Student: How does a binder grip a surface where greasy side chains lie beside both positive and negative charges? That is the problem on the 4-vinyl reductase 4VR domain-containing protein from Chloroflexota.

The target is: MSEERFVVNALARQALEAIQEVMGENGLNAVLRTAGLDRFIGNFPPDNLEPDVKAVEYARLNAAIEDFYGRGARGFLQRIGKASFQYGVREQPMLMGLAGIALKALPQRQRMKFVLNSVADALKKSNPAVDAQVGEEGGRLIYTESSCAICEGRTSAEPVCHLYVGSLAEAIKWATGVEFKVLETHCKAKGDAFCRFEVQEEGGE

The starting nanobody is: QLQLVESGGGLVQAGGSMRLSCAASRNILGFDVGWHRQAPGKQRELVAKIFFIFTNYADSVKGRFTISRDNTKNTVYLQMNSLKVEDTAVYYCAAKDDDKDVTYWGQGTQVTVSS

Computed backbone of the complex, before any changes:
């Protein structure tokens, strides 16, 4: 409602790096101009946990990609989310170390749960207001978030957190080596109370 | 087969502390382990859970209860501080093996908080 929400610089930086990787520097700069975020052109947020980027700015960044690319935007945003996960996981040495030991010893479902909990935990550690959680419904893994910055201040007929979908899908692939489809079933931009992501059956890409 | 044995329950004054233990008959490192409680006339509710290093708590116990584990003893603990009368319940340990889609339950231990 009226309280200003923020994302930490590292999260915004990961997204900008991922956008640049997927779309190139010119593509990134065009998106930044469309979003009214020209200040980031040539000047990414520093790699730290200070909460200097507004959640509405992060949402505008995502919305600008949708506006700029139209029908192809969902796929681009999911690819950006996948790249963003890879940038984020490199900055977490404990997770990288655990991946070399704990994940190789676990059955597939436990690897999925481990990495999803690690994503939620990393967000909660960087921002105490984050309420990301991992659960289960009908045998499927569920990831929920009621403070998602991607949809902050947005209104849409359809779910909009495509970058998050890509990040979660890539996290699962990173942990298991297997691609699972991730579907956003609830979104605050649609008027739902929270964003809900469901891990679908293997092979549903 | 996995057996879970709770211990540490009993009577305690409000504001006091108590530690519950859940001893497993074998290694439960990869299990989803949790403490649930059921007060008279109420449904069983999750209190705290632990999966590897990841912990989660019900809002009613955040800041007062701490779940932890000792893998060398195959034991999960619930440290309960600043106890309130409304914490009175039977506390159950549960361990879920996702690989087999089976949940194992202990027999429960009574916790009674008196004013």
């Amino acid at each position: 409602m009226s309280e200003e929400r923020f994302v930490v610089n590292a999260l915004a930086r990961q997204a900008l790096e991922a956008i640049q990787e997927v779309m190139g520097e010119n593509g990134l700069n065009a998106v930044l101009r469309t979003a009214g975020l020209d200040r980031f052109i040539g000047n990414f947020p520093p790699d730290n946990l200070e909460p200097d980027v507004k959640a509405v700015e992060y949402a505008r960044l995502n919305a600008a990609i949708e506006d700029f690319y139209g029908r192809g935007a969902r796929g681009f945003l999911q690819r950006i989310g996948k790249a963003s996960f890879q940038y984020g996981v490199r900055e977490q040495p404990m997770l990288m170390g655990l991946a070399g030991i704990a994940l190789k010893a676990l059955p597939q479902r436990q690897r999925m749960k481990f990495v999803l909990n690690s994503v939620a935990d990393a967000l909660k550690k960087s921002n105490p207001a984050v309420d990301a959680q991992v659960g289960e419904e009908g045998g499927r893994l569920i990831y929920t978030e009621s403070s998602c910055a991607i949809c902050e201040g947005r209104t849409s007929a359809e779910p909009v957190c495509h970058l998050y979908v890509g990040s979660l899908a890539e996290a699962i692939k990173w942990a298991t080596g297997v691609e699972f489809k991730v579907l956003e079933t609830h979104c605050k931009a649609k008027g739902d109370a929270f964003c809900r992501f469901e891990v679908q059956e293997e092979g549903g890409e | 087969q996995l057996q879970l044995v709770e211990s540490g329950g009993g009577l305690v004054q409000a504001g006091g502390s108590m530690r519950l233990s859940c001893a497993a008959s074998r290694n439960i490192l990869g299990f989803d382990v949790g403490w649930h409680r059921q007060a008279p006339g109420k449904q069983r509710e999750l209190v705290a859970k632990i999966f590897f290093i990841f912990t989660n708590y019900a809002d009613s116990v955040k800041g007062r209860f701490t779940i932890s584990r000792d893998n060398t003893k195959n034991t999960v603990y619930l440290q309960m501080n600043s106890l309130k009368v409304e914490d009175t319940a039977v506390y159950y340990c549960a361990a879920k093996d996702d690989d087999k889609d089976v949940t194992y339950w202990g027999q429960g231990t009574q916790v009674t908080v008196s004013s």

Tutor: The structures and outcomes here are all computed predictions about the interface, not measurements. Numbering runs sequentially along each chain, without an antibody scheme. Every edit is to the binder, and each trial is compared with the parent sequence, the best design so far.

Student: In CDR2, Phe54 lies against target Phe114, Asn117, Ser118 and Asp121, while Asn56 grazes target Asn117 and Lys124. Phe54 to Thr with Asn56 to His: keep or toss?

Tutor: Toss; predicted binding worsens. No reliable bound arrangement emerges. Threonine may be too small to cover the stretch of helix under the ring.

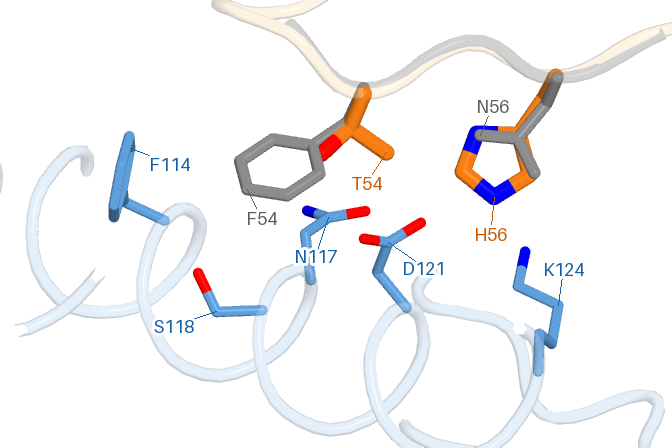
Phe54 to Thr and Asn56 to His on the parent's pose near target Phe114 and Lys124, with old side chains gray, new ones orange and target residues blue. Dashes in these pictures mark polar contacts in a single prediction; the text counts only contacts that most of the models share.

Student: Asp32 in CDR1 forms a salt bridge with target Lys113, close to the like-charged target Glu136. Does a variant with Asp32 to Gln and Phe54 to Asn hold on more tightly?

Tutor: Seemingly not; its modelled grip loosens, and its placement is uncertain. Losing either the charge pair or the ring could be responsible.

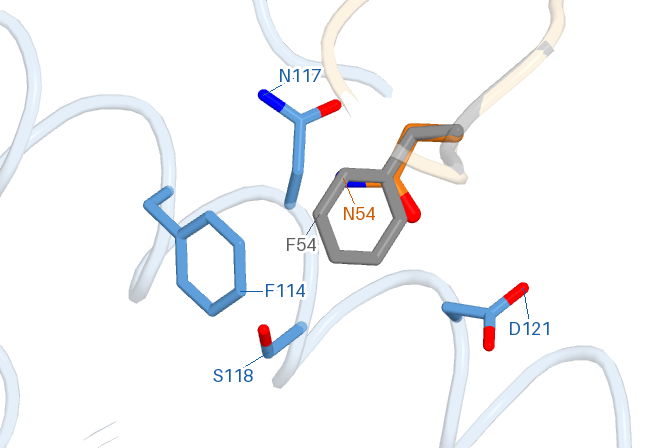
Phe54 to Asn on the parent's pose, near target Phe114 and Asn117.

Student: Lys96 in CDR3 pairs with target Glu136; binder Thr55 and Val102 make no lasting contact. Suppose Thr55 to Pro, Lys96 to Tyr and Val102 to Pro were present. Would the binder be poorer?

Tutor: Yes, it is predicted to be poorer, with no clear docking position. A salt bridge goes, and prolines, which restrict the backbone, may distort the loops.

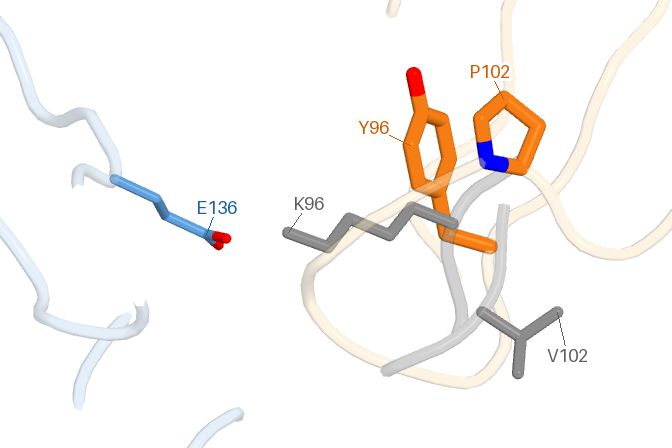
Lys96 to Tyr and Val102 to Pro, with target Glu136.

Student: Phe51 in CDR2 rests on target Gln110, Lys113 and Phe114. Could Phe51 to Asp, with Asp32 to Trp and Phe54 to Asn, give a tighter hold?

Tutor: No, a looser hold is expected, and the new contacts are unresolved. Making both phenylalanines polar probably strips the cover from target Phe114, while tryptophan cannot replace the salt bridge.

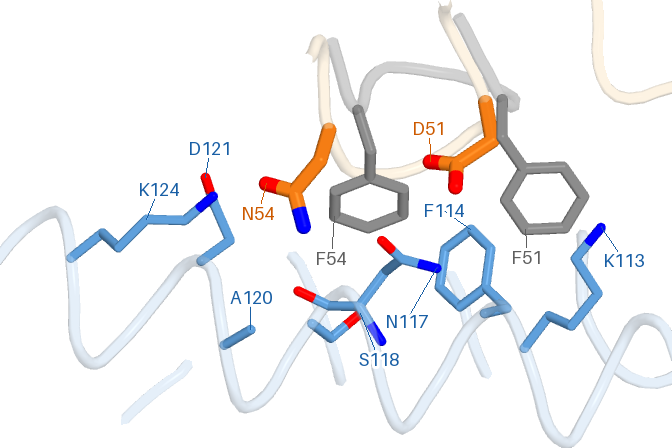
Phe54 to Asn and Phe51 to Asp on the parent's pose, near target Lys113, Phe114 and Asp121.

Student: Asp98 in CDR3 touches target Arg109 and pairs with target Lys113, but also sits near Glu136. Lys96 to His with Asp98 to Ser: keep or toss?

Tutor: Keep; predicted binding improves greatly, and both enter the parent sequence. His96 and Ser98 each hydrogen-bond to target Glu136. Ser98 also touches target Lys113 and makes a backbone hydrogen bond with Arg109. Binder Asp99 gains a hydrogen bond to target Gln110, though binder Asp101 now nears Glu136. Trading repulsion for a hydrogen bond plausibly outweighs the lost salt bridges, but neither edit is tested alone.

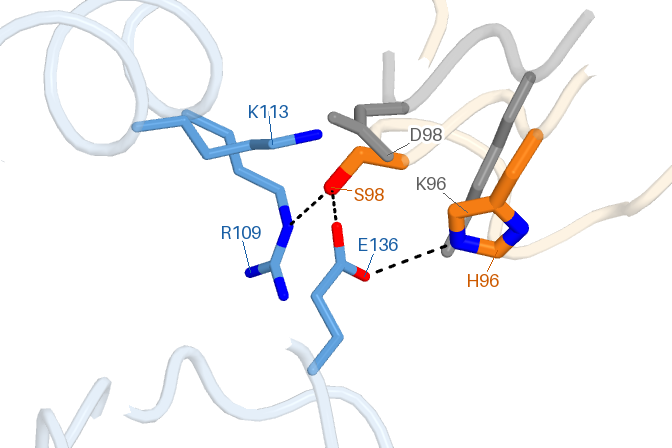
Asp98 to Ser and Lys96 to His, with target Arg109, Lys113 and Glu136.

Student: Gly30 in CDR1 now only brushes target Gln110, and Asp97 in CDR3 has no steady partner. Does a variant with Gly30 to Ile and Asp97 to Glu hold on more tightly?

Tutor: Seemingly not; its computed grip loosens. Yet Ile30 lies against target Pro107 and Gln110, with a backbone hydrogen bond to the latter. Glu97 grazes that glutamine, and binder Phe51 and Asp99 settle against it. These added contacts don't explain the loss.

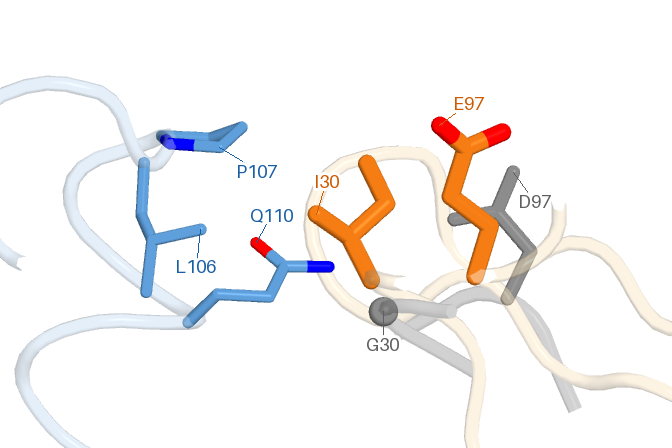
Gly30 to Ile and Asp97 to Glu, with target Pro107 and Gln110.

Student: Suppose Gly30 to Ile and Asp97 to Glu came with Asp32 to Glu, lengthening the acid that pairs with target Lys113 near Glu136. Would the binder be poorer?

Tutor: No, it is predicted to be better, and all three join the parent sequence. Ile30 and Glu97 sit as in the previous trial. Glu32 keeps the salt bridge and now lies along target Lys113, while binder Ser98 gives up its packing there. Only Asp32 to Glu separates these two trials, so it makes the difference in this setting. Its extra reach likely lets it meet the lysine while avoiding target Glu136.

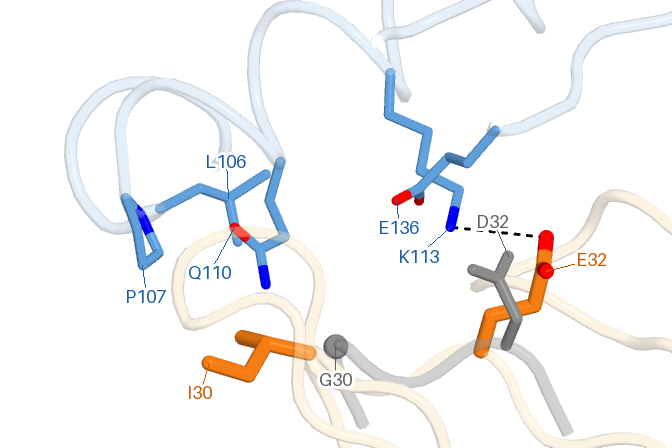
Gly30 to Ile and Asp32 to Glu, with target Pro107, Gln110, Lys113 and Glu136.

Student: Binder Asn56 skims target Lys124 and Gln133. Asp99 in CDR3 presses on target Pro107 and Gln110, hydrogen-bonding to the latter. Could Asn56 to Leu with Asp99 to Gly tighten the hold?

Tutor: No, the modelled hold is far looser, with no dependable placement. Glycine removes a contacting side chain and may make the loop too flexible, though leucine could contribute.

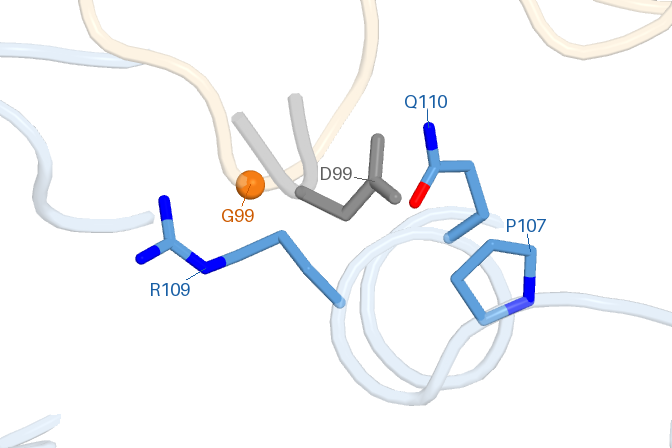
Asp99 to Gly on the parent's pose, near target Pro107 and Gln110.

Student: At the same positions, Asn56 to Trp with Asp99 to Ala: keep or toss?

Tutor: Toss; predicted binding worsens. The binder docks differently, with Ala99 against target Lys82 and Ala83 and making a backbone hydrogen bond with target Arg79. Trp56 finds no steady partner. Asp99 may help fix the original orientation.

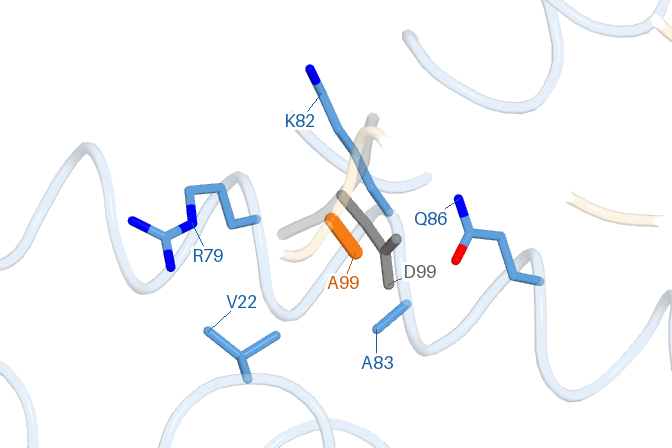
Asp99 to Ala, with the old binder laid onto the new pose near target Arg79, Lys82 and Ala83.

Student: Binder Ile30 covers target Pro107 and Gln110, and Phe52 in CDR2 meets target Leu106 and Phe114. Does a variant with Ile30 to Leu and Phe52 to Tyr hold on more tightly?

Tutor: Seemingly not; its predicted grip loosens sharply, leaving no trustworthy arrangement. Leucine's different branching may fit badly, or tyrosine's hydroxyl may be unwelcome on a greasy patch.

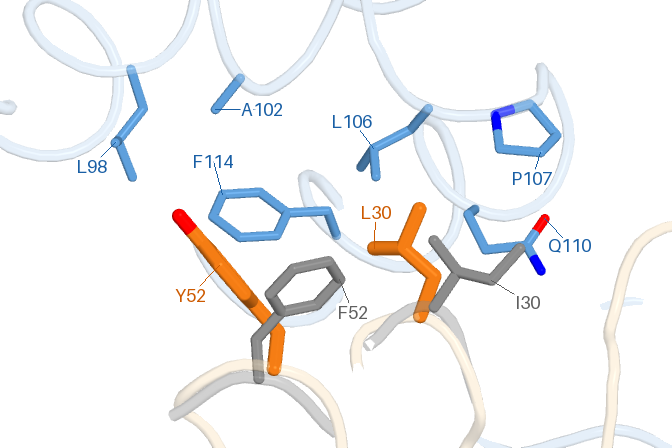
Phe52 to Tyr and Ile30 to Leu on the parent's pose, near target Leu106, Pro107 and Phe114.

Student: Binder Ser98 now hydrogen-bonds with target Arg109, Lys113 and Glu136. Suppose Ser98 to Lys accompanied Ile30 to Leu. Would the binder be poorer?

Tutor: Yes, far poorer in the prediction, and its position is unclear. A long positive side chain may crowd and repel target Arg109 and Lys113, but the leucine is again a suspect.

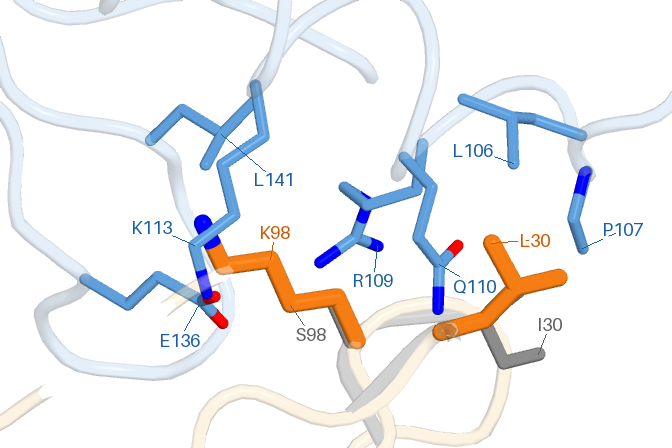
Ile30 to Leu and Ser98 to Lys on the parent's pose, near target Pro107, Arg109 and Lys113.

Student: Leu29 in CDR1 and Ile53 in CDR2 have no lasting contact with the target. Could Leu29 to Glu with Ile53 to Thr give a tighter hold?

Tutor: Yes, a tighter hold is predicted, and both pass into the parent sequence. Neither new residue steadily touches the target, so contacts don't explain the gain.

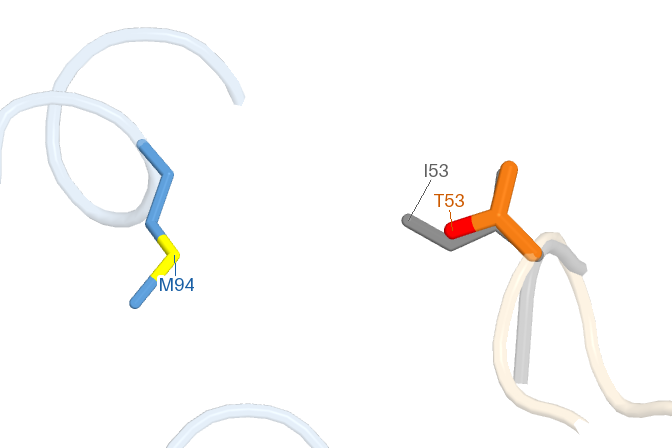
Ile53 to Thr, with target Met94.

Student: Binder Phe54 and Asp99 keep their contacts around target Phe114 and Gln110, while Asp101 in CDR3 sits near target Glu136. Phe54 to Thr, Asp99 to Ser and Asp101 to Tyr: keep or toss?

Tutor: Toss; computed binding worsens greatly, and no convincing complex forms. Any relief from repulsion is probably outweighed by the lost packing.

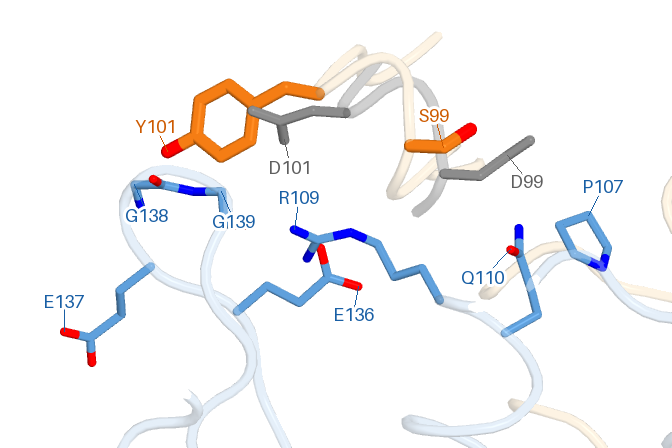
Asp99 to Ser and Asp101 to Tyr on the parent's pose, near target Gln110 and Glu136.

Student: Binder Thr55 grazes target Lys124, and binder Glu97 grazes target Gln110. Does a variant with Thr55 to Pro, Glu97 to Asp and Asp101 to Ser hold on more tightly?

Tutor: Seemingly not; its modelled grip is much looser. Pro55 and Asp97 keep those light touches, and Ser101 brushes target Gly139. However, binder Asp99 loses its hydrogen bond and packing with target Gln110, which suggests an indirect cost through loop shape.

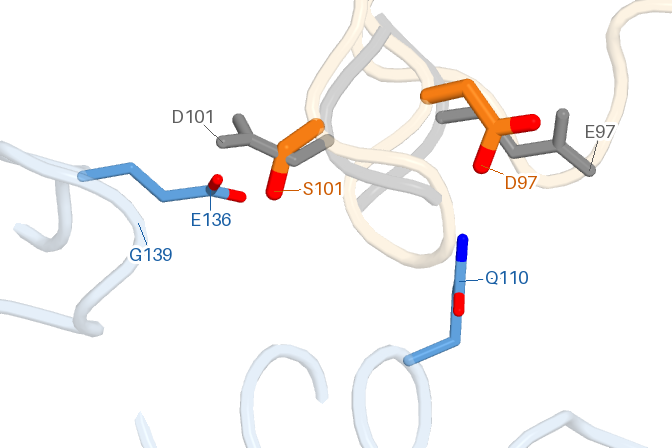
Asp101 to Ser and Glu97 to Asp, with target Gln110, Glu136 and Gly139.

Student: Binder Glu32 and Ser98 both engage target Lys113. Suppose Glu32 to Gln and Ser98 to Trp were present. Would the binder be poorer?

Tutor: Yes, it is expected to be far poorer, with no settled placement. Glutamine cannot form the salt bridge, and tryptophan is probably too bulky for serine's polar niche.

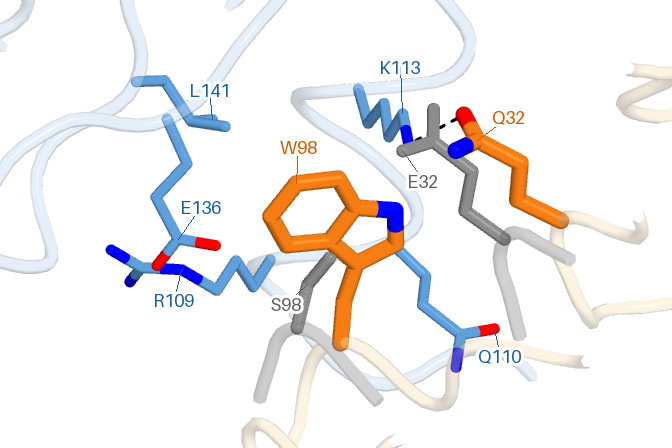
Ser98 to Trp and Glu32 to Gln, with target Arg109, Lys113 and Glu136.

Student: Binder Ser98 bonds to target Glu136, and binder Asp101 lies near it. Could Ser98 to Glu with Asp101 to Glu tighten the hold?

Tutor: No, the predicted hold is far looser, and the contacts can't be trusted. An acid at position 98 likely restores repulsion with target Glu136, which a longer acid at 101 may compound.

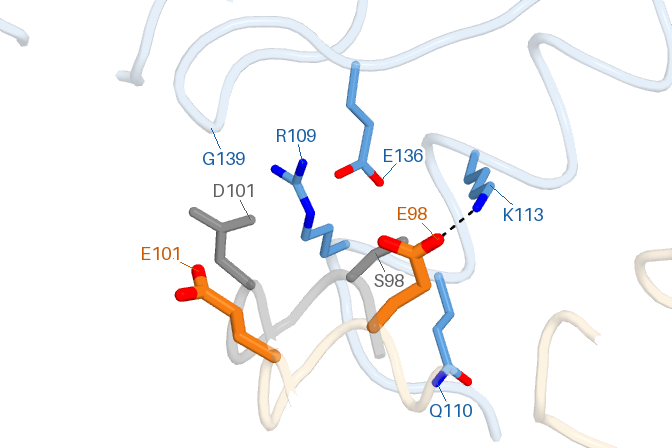
Ser98 to Glu and Asp101 to Glu, with target Lys113 and Glu136.

Student: Binder Glu32 pairs with target Lys113, and Lys49 in CDR2 hydrogen-bonds to the backbone of target Val134. Glu32 to Gly with Lys49 to Gln: keep or toss?

Tutor: Toss; predicted binding falls steeply, with no well-defined docking. The edits may release anchors on both the target's helix and its strand, though their shares can't be separated.

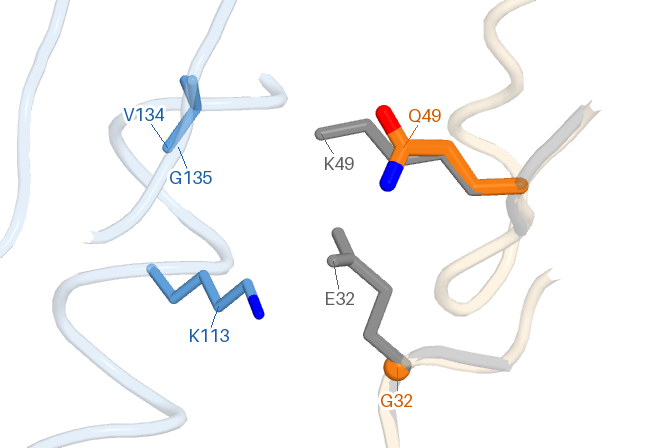
Lys49 to Gln and Glu32 to Gly on the parent's pose, near target Lys113 and Val134.

Student: Binder Phe51 rests on target Gln110, Lys113 and Phe114, and binder His96 bonds to target Glu136. Does a variant with Phe51 to Trp and His96 to Tyr hold on more tightly?

Tutor: Seemingly not; its computed grip loosens greatly. Both new rings keep those partners, but binder Ile30 loses its packing with target Pro107 and Gln110, as does binder Glu32 with target Lys113. The larger rings may prop their neighbors away from the surface.

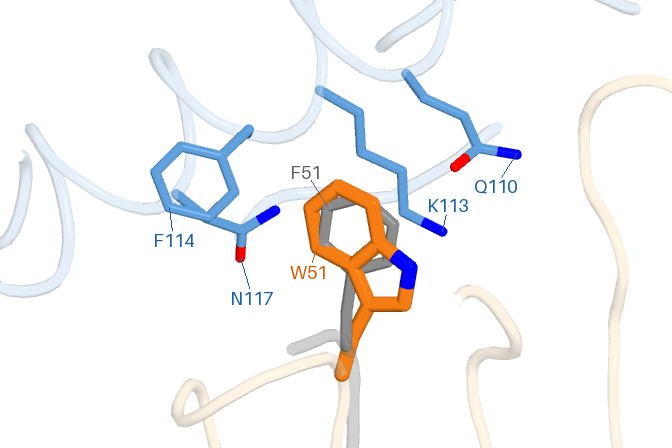
Phe51 to Trp, with target Gln110, Lys113 and Phe114.

Student: Which design comes out best overall?

Tutor: The one carrying Leu29 to Glu, Gly30 to Ile, Asp32 to Glu, Ile53 to Thr, Lys96 to His, Asp97 to Glu and Asp98 to Ser. It is predicted to bind far better than the start, through a well-defined interface.

Its sequence is: QLQLVESGGGLVQAGGSMRLSCAASRNIEIFEVGWHRQAPGKQRELVAKIFFTFTNYADSVKGRFTISRDNTKNTVYLQMNSLKVEDTAVYYCAAHESDKDVTYWGQGTQVTVSS

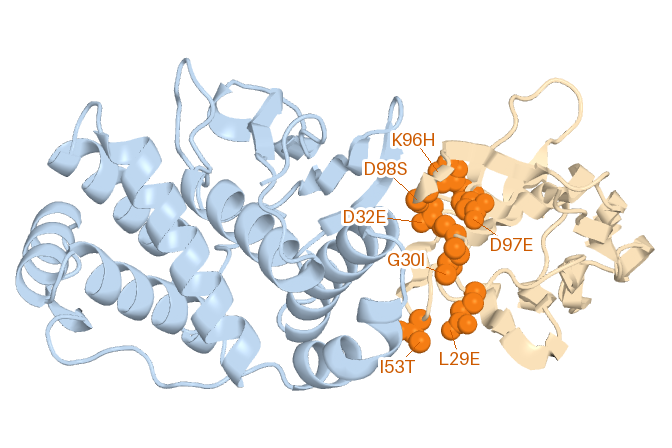
The final complex, with the target pale blue, the binder pale orange and side chains that differ from the start as orange spheres.

Student: So what does this target want from a binder?

Tutor: The predictions favor phenylalanines at binder positions 51, 52 and 54 around target Phe114, with binder Ile30 and Asp99 against target Pro107 and Gln110. For the mixed charges, they favor a long acid, Glu32, reaching target Lys113, and the hydrogen-bonding His96 and small Ser98 facing target Glu136. Binder Lys49 adds a link to the backbone of target Val134.

Since edits come in groups, most individual preferences remain inferences. With that caution, the predictions argue against polar or larger replacements for the phenylalanines, removing the charge at 32, trimming Asp99, adding prolines to the loops, and putting bulk or either charge at 98.